Interviewer: The target is a tetratricopeptide repeat protein from an unclassified Pseudomonas, possibly just one domain: MPTYYHLGLALTDLGQYREAAEAFSTGLQRQPDYAWAYYARGIAYDHLGDKDDAKADFMKFSQIANKKYVLEEQKAKLAEYRISMP

The starting binder is a nanobody, numbered sequentially along its chain: QVQLVESGGGSVQAGGSLRLSCAASGYTSGIDAFGWFRQAPGKEREGVAALILGLDKAYYADSVKGRFTVSLDNAKNTVYLQMNSLKPEDTALYYCAASFLRRTDDGYKPPYRYWGQGTQVTVSA

Structure prediction before any mutation:
């Protein structure tokens, strides 16, 4: 999982959002509870204009993430999708 | 701590080639990825290329595919960006970046923690 998470982040930096989402999905097949991969895939889908898929990933992140590590930047992005994370 | 020093920038005419170098020093054994980025005046920094060490594979932005190649010399801890068929649009300050990611941390972390100061590439028509 960490290797595919890092690949997905690098592909996001390169503007290859579809490929990034695929890399995150590959990692999630092995570790479906990796909260930050859902957030990062949601960001990739947001860039692609795939709003429903982005929202599903942001919702999953909000349900499983350790709130200790969630910063205001992530909370603001989730709020764009009307997802509250207290 | 890791330091990155870029070199090899300069001025070249369209169609020309340059090779950038990024020498890594310090605690380099923990580096998991290298990235090349660029920033033109008045524009946001953009990713150009990435080398993912765990996959031994390089990835490229669509704008540079087929023209740019990343390679690594492990003995020198130096990553290269070979830039061929240069265009005026490639004019930018080029940065090398390195990721040193902790495997046990589930918190959000950007992939690139260490950055060089940049080297200028200018491509004239």
């Amino acid at each position: 999982m960490p290797t595919y998470y890092h690949l997905g982040l690098a592909l996001t930096d390169l503007g290859q959002y579809r490929e990034a989402a695929e890399a995150f999905s590959t990692g999630l097949q092995r570790q479906p509870d990796y909260a930050w991969a859902y957030y990062a895939r949601g960001i990739a889908y947001d860039h692609l204009g795939d709003k429903d898929d982005a929202k599903a990933d942001f919702m999953k992140f909000s349900q499983i993430a350790n709130k200790k590590y969630v910063l205001e930047e992530q909370k603001a992005k989730l709020a764009e999708y009307r997802i509250s994370m207290p | 701590q890791v330091q990155l020093v870029e070199s090899g920038g300069g001025s070249v005419q369209a169609g020309g080639s340059l090779r950038l170098s990024c020498a890594a020093s310090g605690y380099t054994s923990g580096i998991d990825a290298f990235g090349w980025f660029r920033q033109a005046p008045g524009k946001e920094r953009e990713g150009v290329a990435a080398l993912i060490l765990g996959l031994d594979k390089a990835y490229y932005a669509d704008s540079v595919k087929g023209r740019f190649t990343v390679s690594l010399d492990n003995a020198k801890n130096t990553v290269y960006l070979q830039m061929n068929s240069l265009k005026p649009e490639d004019t930018a300050l080029y940065y090398c970046a390195a990721s040193f990611l902790r495997r046990t941390d589930d918190g959000y972390k950007p992939p690139y923690r260490y950055w060089g100061q940049g080297t200028q590439v200018t491509v004239s028509a």

Where do they meet?

Designer: Mainly along the target's first helix, which offers His6, Asp13 and several leucines, with Trp36 also involved. The nanobody uses CDR2, CDR3 and some framework. All structures and binding effects here come from prediction, not laboratory measurement.

Interviewer: Round one puts tyrosine in place of Leu101 and leucine in place of Tyr108. These CDR3 residues rest on the target's His6 and Trp36, respectively. Would you expect that to help?

Designer: No, it should hinder binding severely. No reliable pose emerges. Tyrosine may crowd His6, but either mutation could be responsible.

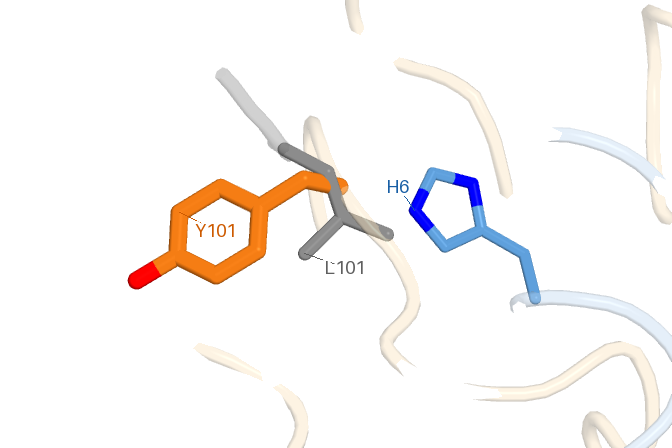
Tyrosine in place of Leu101, overlaid on the earlier pose by target His6, with old side chains gray, new ones orange and target residues blue. Only one of the repeated predictions is pictured each time, with dashes for its possible hydrogen bonds; some don't hold up in repeat predictions, and the text doesn't count them.

Interviewer: What about just glutamate in place of Tyr108, the residue against the target's Trp36? Worth it?

Designer: Probably, yes. A gain is predicted, making this the working design. Glu108 only grazes the target, but binder residues Lys109, Pro110 and Pro111 now settle against its Tyr69, Trp36 and Tyr5, respectively. Exchanging the ring for a water-friendly group may let the loop sit better.

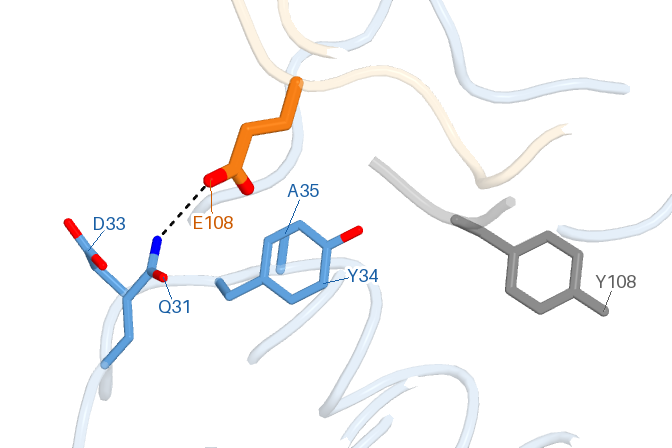
Glutamate in place of Tyr108, on the new pose near target Gln31, Asp33, Tyr34 and Ala35.

Interviewer: Could serine in place of Lys109 and glutamate in place of Pro110, residues touching the target's Tyr69 and Trp36, boost binding?

Designer: No, they likely reduce it. Ser109 hardly reaches the target and Glu110 finds no steady partner. The binder's Pro111 leaves Tyr5, and its Arg113 loses a salt bridge to Asp13. Small or acidic polar groups probably cover these aromatic rings poorly.

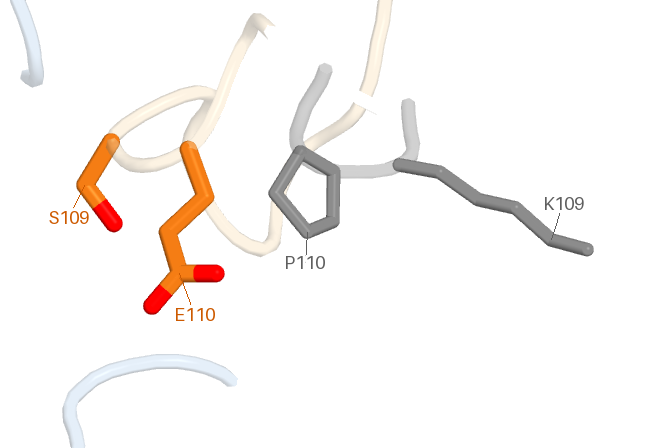
Serine in place of Lys109 and glutamate in place of Pro110, on the new pose.

Interviewer: Imagine aspartate in place of Ser99, which brushes the target's His6, and phenylalanine in place of Lys109, which lies on its Tyr69. How would affinity compare?

Designer: Higher, by prediction, so both join the working design. Neither new side chain touches much, but the binder's Pro110 gains Tyr69 and its Pro111 gains Trp36. The benefit may be indirect, through loop positioning, and I can't assign it to either mutation.

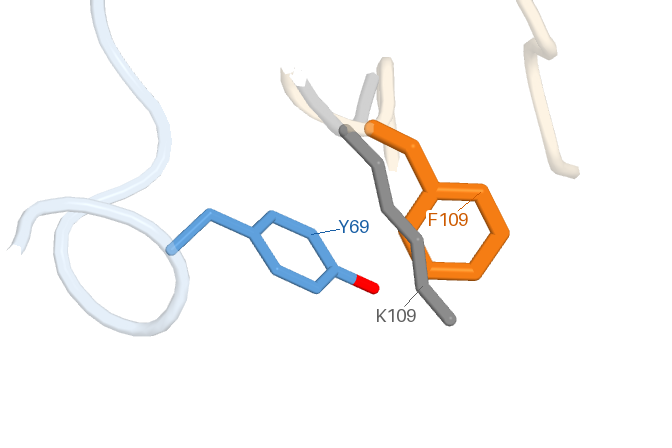
Phenylalanine in place of Lys109, near target Tyr69.

Interviewer: Ile52 in CDR2 meets the target's Leu7, and Pro111 meets its Tyr5 and Trp36. Do tyrosine in place of Ile52 and tryptophan in place of Pro111 disrupt association?

Designer: Yes, severely in the prediction, leaving no trustworthy pose. One or both rings may be too large for these spaces.

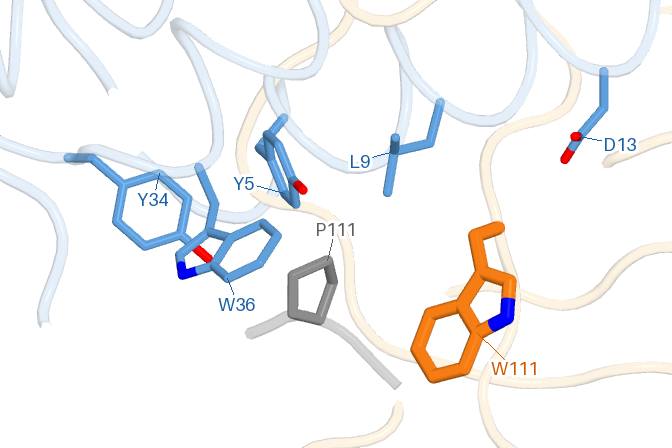
Tryptophan in place of Pro111, overlaid on the earlier pose near target Tyr5, Leu9, Asp13, Tyr34 and Trp36.

Interviewer: Leu101 now touches the target's Pro2, Tyr5, His6 and Tyr34, while Arg103 has no steady partner. Would isoleucine in place of Leu101 with leucine in place of Arg103 be preferred?

Designer: No, the working design is predicted to bind better. Ile101 keeps the same partners and Leu103 finds none, so the contacts don't explain the decline.

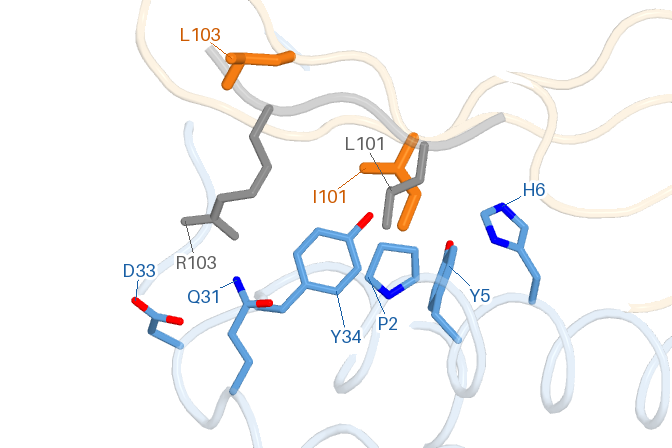
Isoleucine in place of Leu101 and leucine in place of Arg103, with target Pro2, Tyr5, His6, Gln31, Asp33 and Tyr34.

Interviewer: Would you expect lysine in place of Asp99, which lightly touches the target's His6, to help?

Designer: No, it should hurt greatly. Lys99 forms a salt bridge with the target's Asp13, but the binder's Leu101 loses His6 and Tyr34, and its Pro110 loses Tyr69. The long, positive side chain seems to gain its bridge at the expense of the loop's packing.

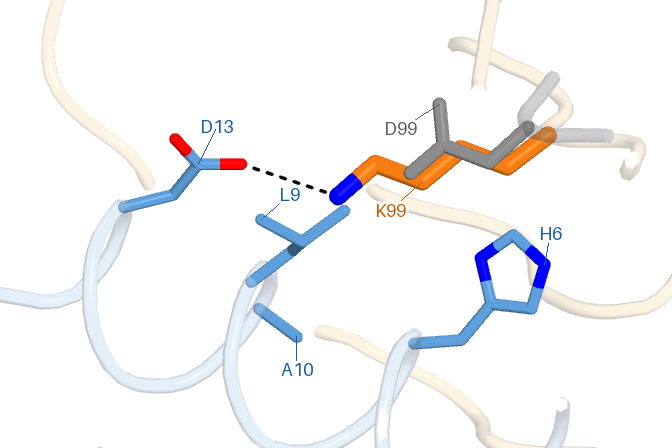
Lysine in place of Asp99, with target His6, Leu9, Ala10 and Asp13.

Interviewer: Consider lysine in place of the unpartnered Arg103, and tyrosine in place of Arg113, which pairs with the target's Asp13. Worth it?

Designer: Probably not; binding is predicted to fall steeply. Lys103 stays unengaged, and Tyr113 offers Asp13 only a hydrogen bond. The binder's Asp99 gains a hydrogen bond to His6, while its Leu101 leaves Tyr5. I suspect the lost charge pairing, though it isn't isolated.

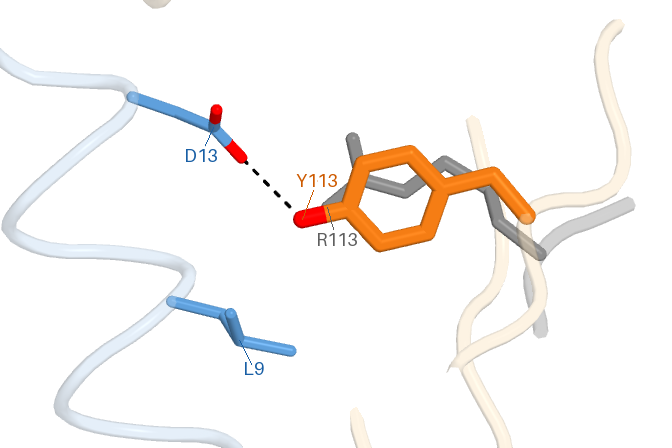
Tyrosine in place of Arg113, with target Leu9 and Asp13.

Interviewer: Tyr59 in CDR2 covers the target's Leu7 and Leu11. Could glycine in place of Tyr59 boost binding?

Designer: No, it likely weakens it drastically. Gly59 merely skims the target's Leu14. The binder's Leu55 picks up Leu7, but its Leu101 loses Tyr34 and its Asp106 loses a salt bridge to Lys68. Those target leucines apparently need broad hydrophobic cover.

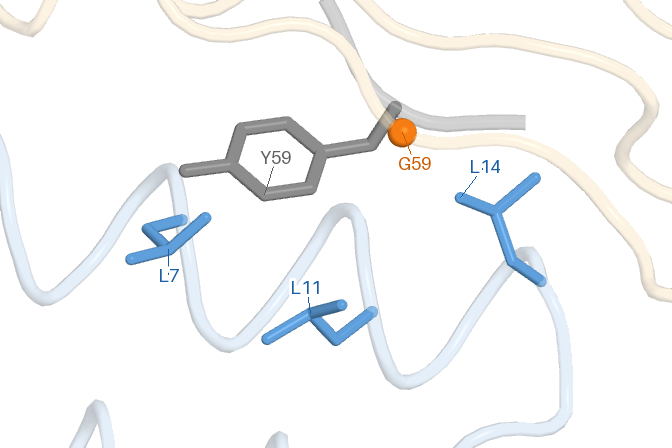
Glycine in place of Tyr59, with target Leu7, Leu11 and Leu14.

Interviewer: Imagine phenylalanine in place of Pro110, against the target's Tyr69, and isoleucine in place of Pro111, against its Tyr5 and Trp36. How would affinity compare?

Designer: Predicted affinity is roughly unchanged, so the working design stays. Phe110 spans Trp36 and Tyr69, and Ile111 takes up His6 and Leu9. Other contacts appear too, but the binder's Asp32 and Leu101 lose packing on His6. Gains and losses seem to cancel.

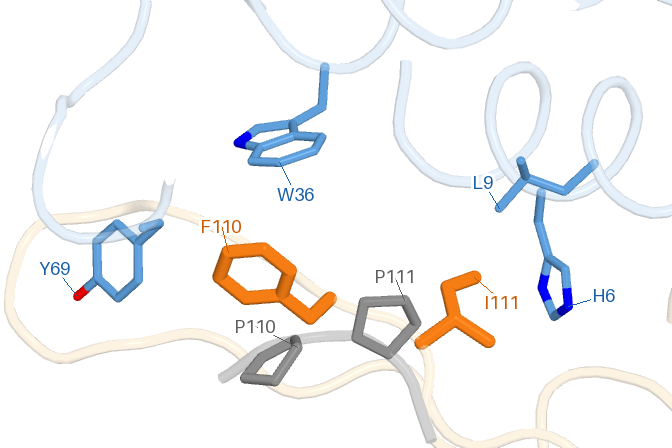
Phenylalanine in place of Pro110 and isoleucine in place of Pro111, on the new pose with target His6, Leu9, Trp36 and Tyr69.

Interviewer: Does lysine in place of Asp99, beside the target's His6, disrupt association when combined with arginine in place of Pro111, on its Tyr5 and Trp36?

Designer: Yes, a major loss is predicted. Lys99 and Arg111 form salt bridges with the target's Asp13 and Glu73, but the pose shifts and holds on Tyr34, Lys68 and Tyr69 are lost. Again, new bridges appear not to repay the disturbance.

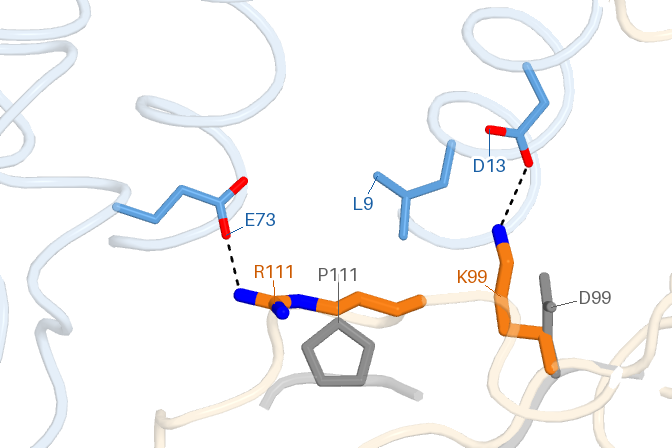
Lysine in place of Asp99 and arginine in place of Pro111, on the new pose with target Leu9, Asp13 and Glu73.

Interviewer: Take phenylalanine in place of Tyr59, over the target's Leu7 and Leu11, and aspartate in place of Phe100, which grazes its His6. Would that be preferred?

Designer: No, the working design should bind far better. Both positions keep their contacts, yet the binder's Leu101 loses Tyr5 and Tyr34, and the bridge to the target's Lys68 goes. A second acid beside Asp99 may unsettle CDR3, though the missing hydroxyl could also matter.

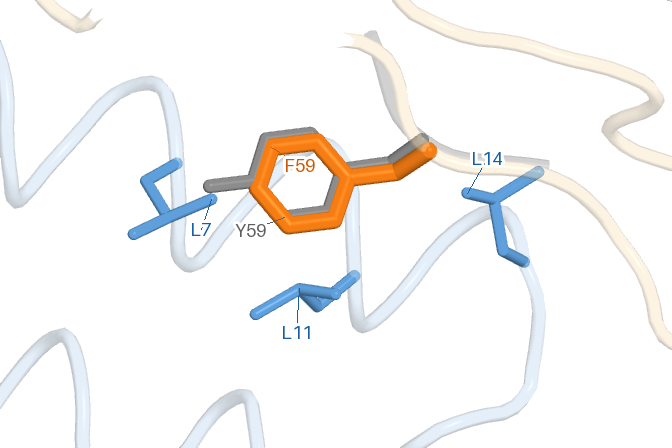
Phenylalanine in place of Tyr59, with target Leu7, Leu11 and Leu14.

Interviewer: Leu55 in CDR2 rests on the target's Thr3, and Glu108 skirts its Ala35, Trp36 and Tyr69. Would isoleucine in place of Leu55 and phenylalanine in place of Glu108 help?

Designer: No, they should hinder binding badly, and no dependable pose appears. That fits the earlier preference for glutamate over a ring at 108, but Ile55 may contribute.

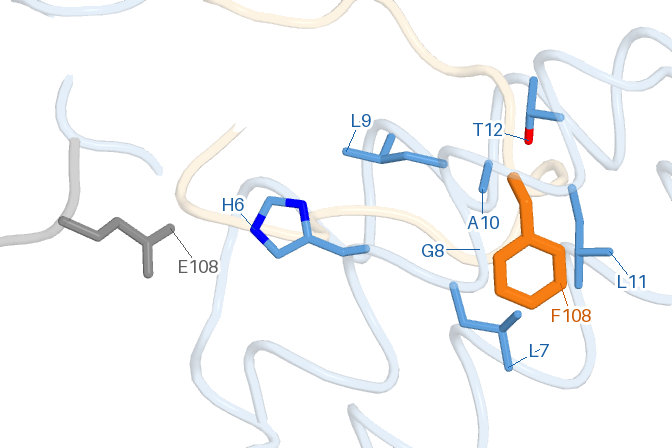
Phenylalanine in place of Glu108, overlaid on the earlier pose with target residues His6 through Thr12.

Interviewer: Asp32 in CDR1 hydrogen-bonds to the target's His6, and Asp106 pairs with its Lys68. Are asparagine in place of Asp32 and histidine in place of Asp106 worth it?

Designer: Probably not; predicted binding drops sharply, without a convincing pose. Both mutations remove a negative charge facing a partner that is or can be positive, so either could matter.

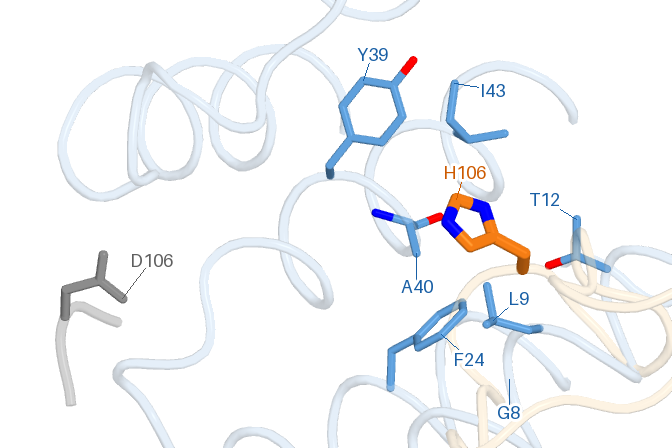
Histidine in place of Asp106, overlaid on the earlier pose with target Gly8, Leu9, Thr12, Phe24, Tyr39, Ala40 and Ile43.

Interviewer: Could glycine in place of Ile52, which sits against the target's Leu7, boost binding?

Designer: No, a large reduction is expected, and the pose becomes uncertain. Removing the side chain probably leaves a hydrophobic gap and may loosen CDR2.

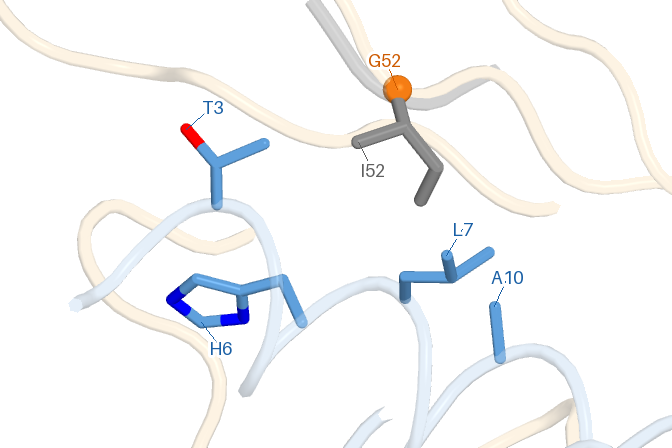
Glycine in place of Ile52, overlaid on the earlier pose with target Thr3, His6, Leu7 and Ala10.

Interviewer: Imagine arginine in place of both Tyr59, on the target's Leu7 and Leu11, and Phe109, lightly touching its Tyr34 and Trp36. How would affinity compare?

Designer: Much lower, by prediction. Arg109 packs against and hydrogen-bonds to Tyr69, but Arg59 keeps only Leu11. The binder's Leu101 packing and Asp106 bridge suffer too. Charge plausibly suits the leucine patch poorly, though the mutations aren't separated.

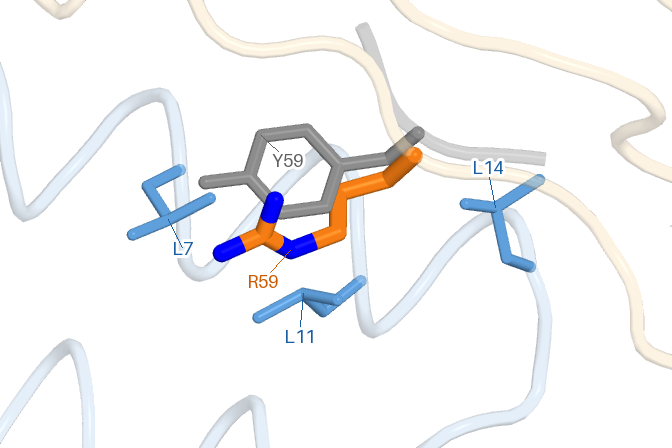
Arginine in place of Tyr59, with target Leu7, Leu11 and Leu14.

Interviewer: Do leucine in place of Phe100, grazing the target's His6, and valine in place of Pro110, on its Tyr69, disrupt association?

Designer: No, association is predicted to improve, and both enter the working design. Each position keeps its partner, so contacts offer no clear explanation. The loop may simply fit more comfortably.

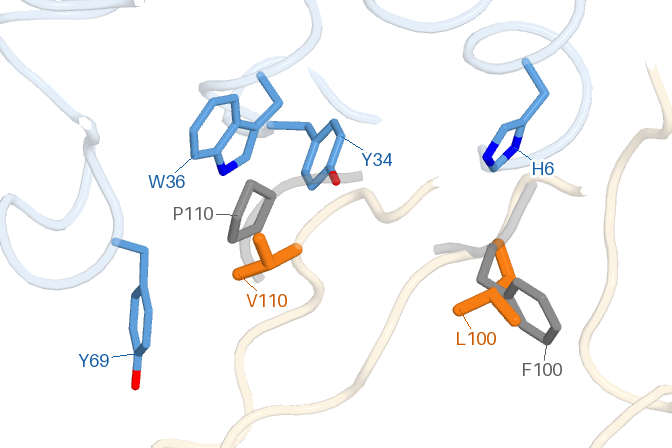
Leucine in place of Phe100 and valine in place of Pro110, with target His6, Tyr34, Trp36 and Tyr69.

Interviewer: Which design comes out best overall?

Designer: That one, carrying Asp99, Leu100, Glu108, Phe109 and Val110, all in CDR3. It has a confidently modelled interface and is predicted to bind far better than the start: QVQLVESGGGSVQAGGSLRLSCAASGYTSGIDAFGWFRQAPGKEREGVAALILGLDKAYYADSVKGRFTVSLDNAKNTVYLQMNSLKPEDTALYYCAADLLRRTDDGEFVPYRYWGQGTQVTVSA

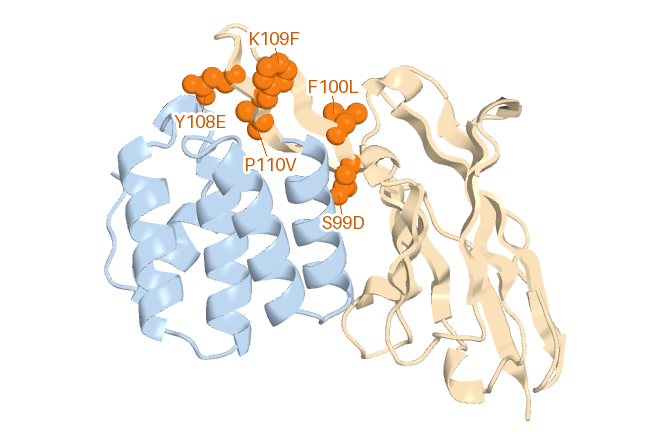
The final complex, target pale blue and binder pale orange, with side chains that differ from the start as orange spheres.

Interviewer: So what does this target want?

Designer: The predictions favor hydrophobic cover for its first helix: the binder's Ile52 and Tyr59 over Leu7 and Leu11, Leu55 on Thr3, and Leu101 among Pro2, Tyr5, His6 and Tyr34. Compact, nonpolar Val110 and Pro111 suit the target's Tyr69, Tyr5 and Trp36.

Around that packing, they favor the binder's Arg113 opposite Asp13, Asp106 opposite Lys68, Asp32 and Asp99 beside His6, and polar Glu108, which ends up hydrogen-bonded to Asn66. Framework Gly47 and Tyr60 add backbone hydrogen bonds to the target's Asp13 and Gln16.

The clearest things to avoid are glycine at 52 or 59 and lysine at 99. Paired mutations also caution against rings at 108 and removing the established charge pairs. A new salt bridge is a poor predicted bargain when it costs CDR3 its packing.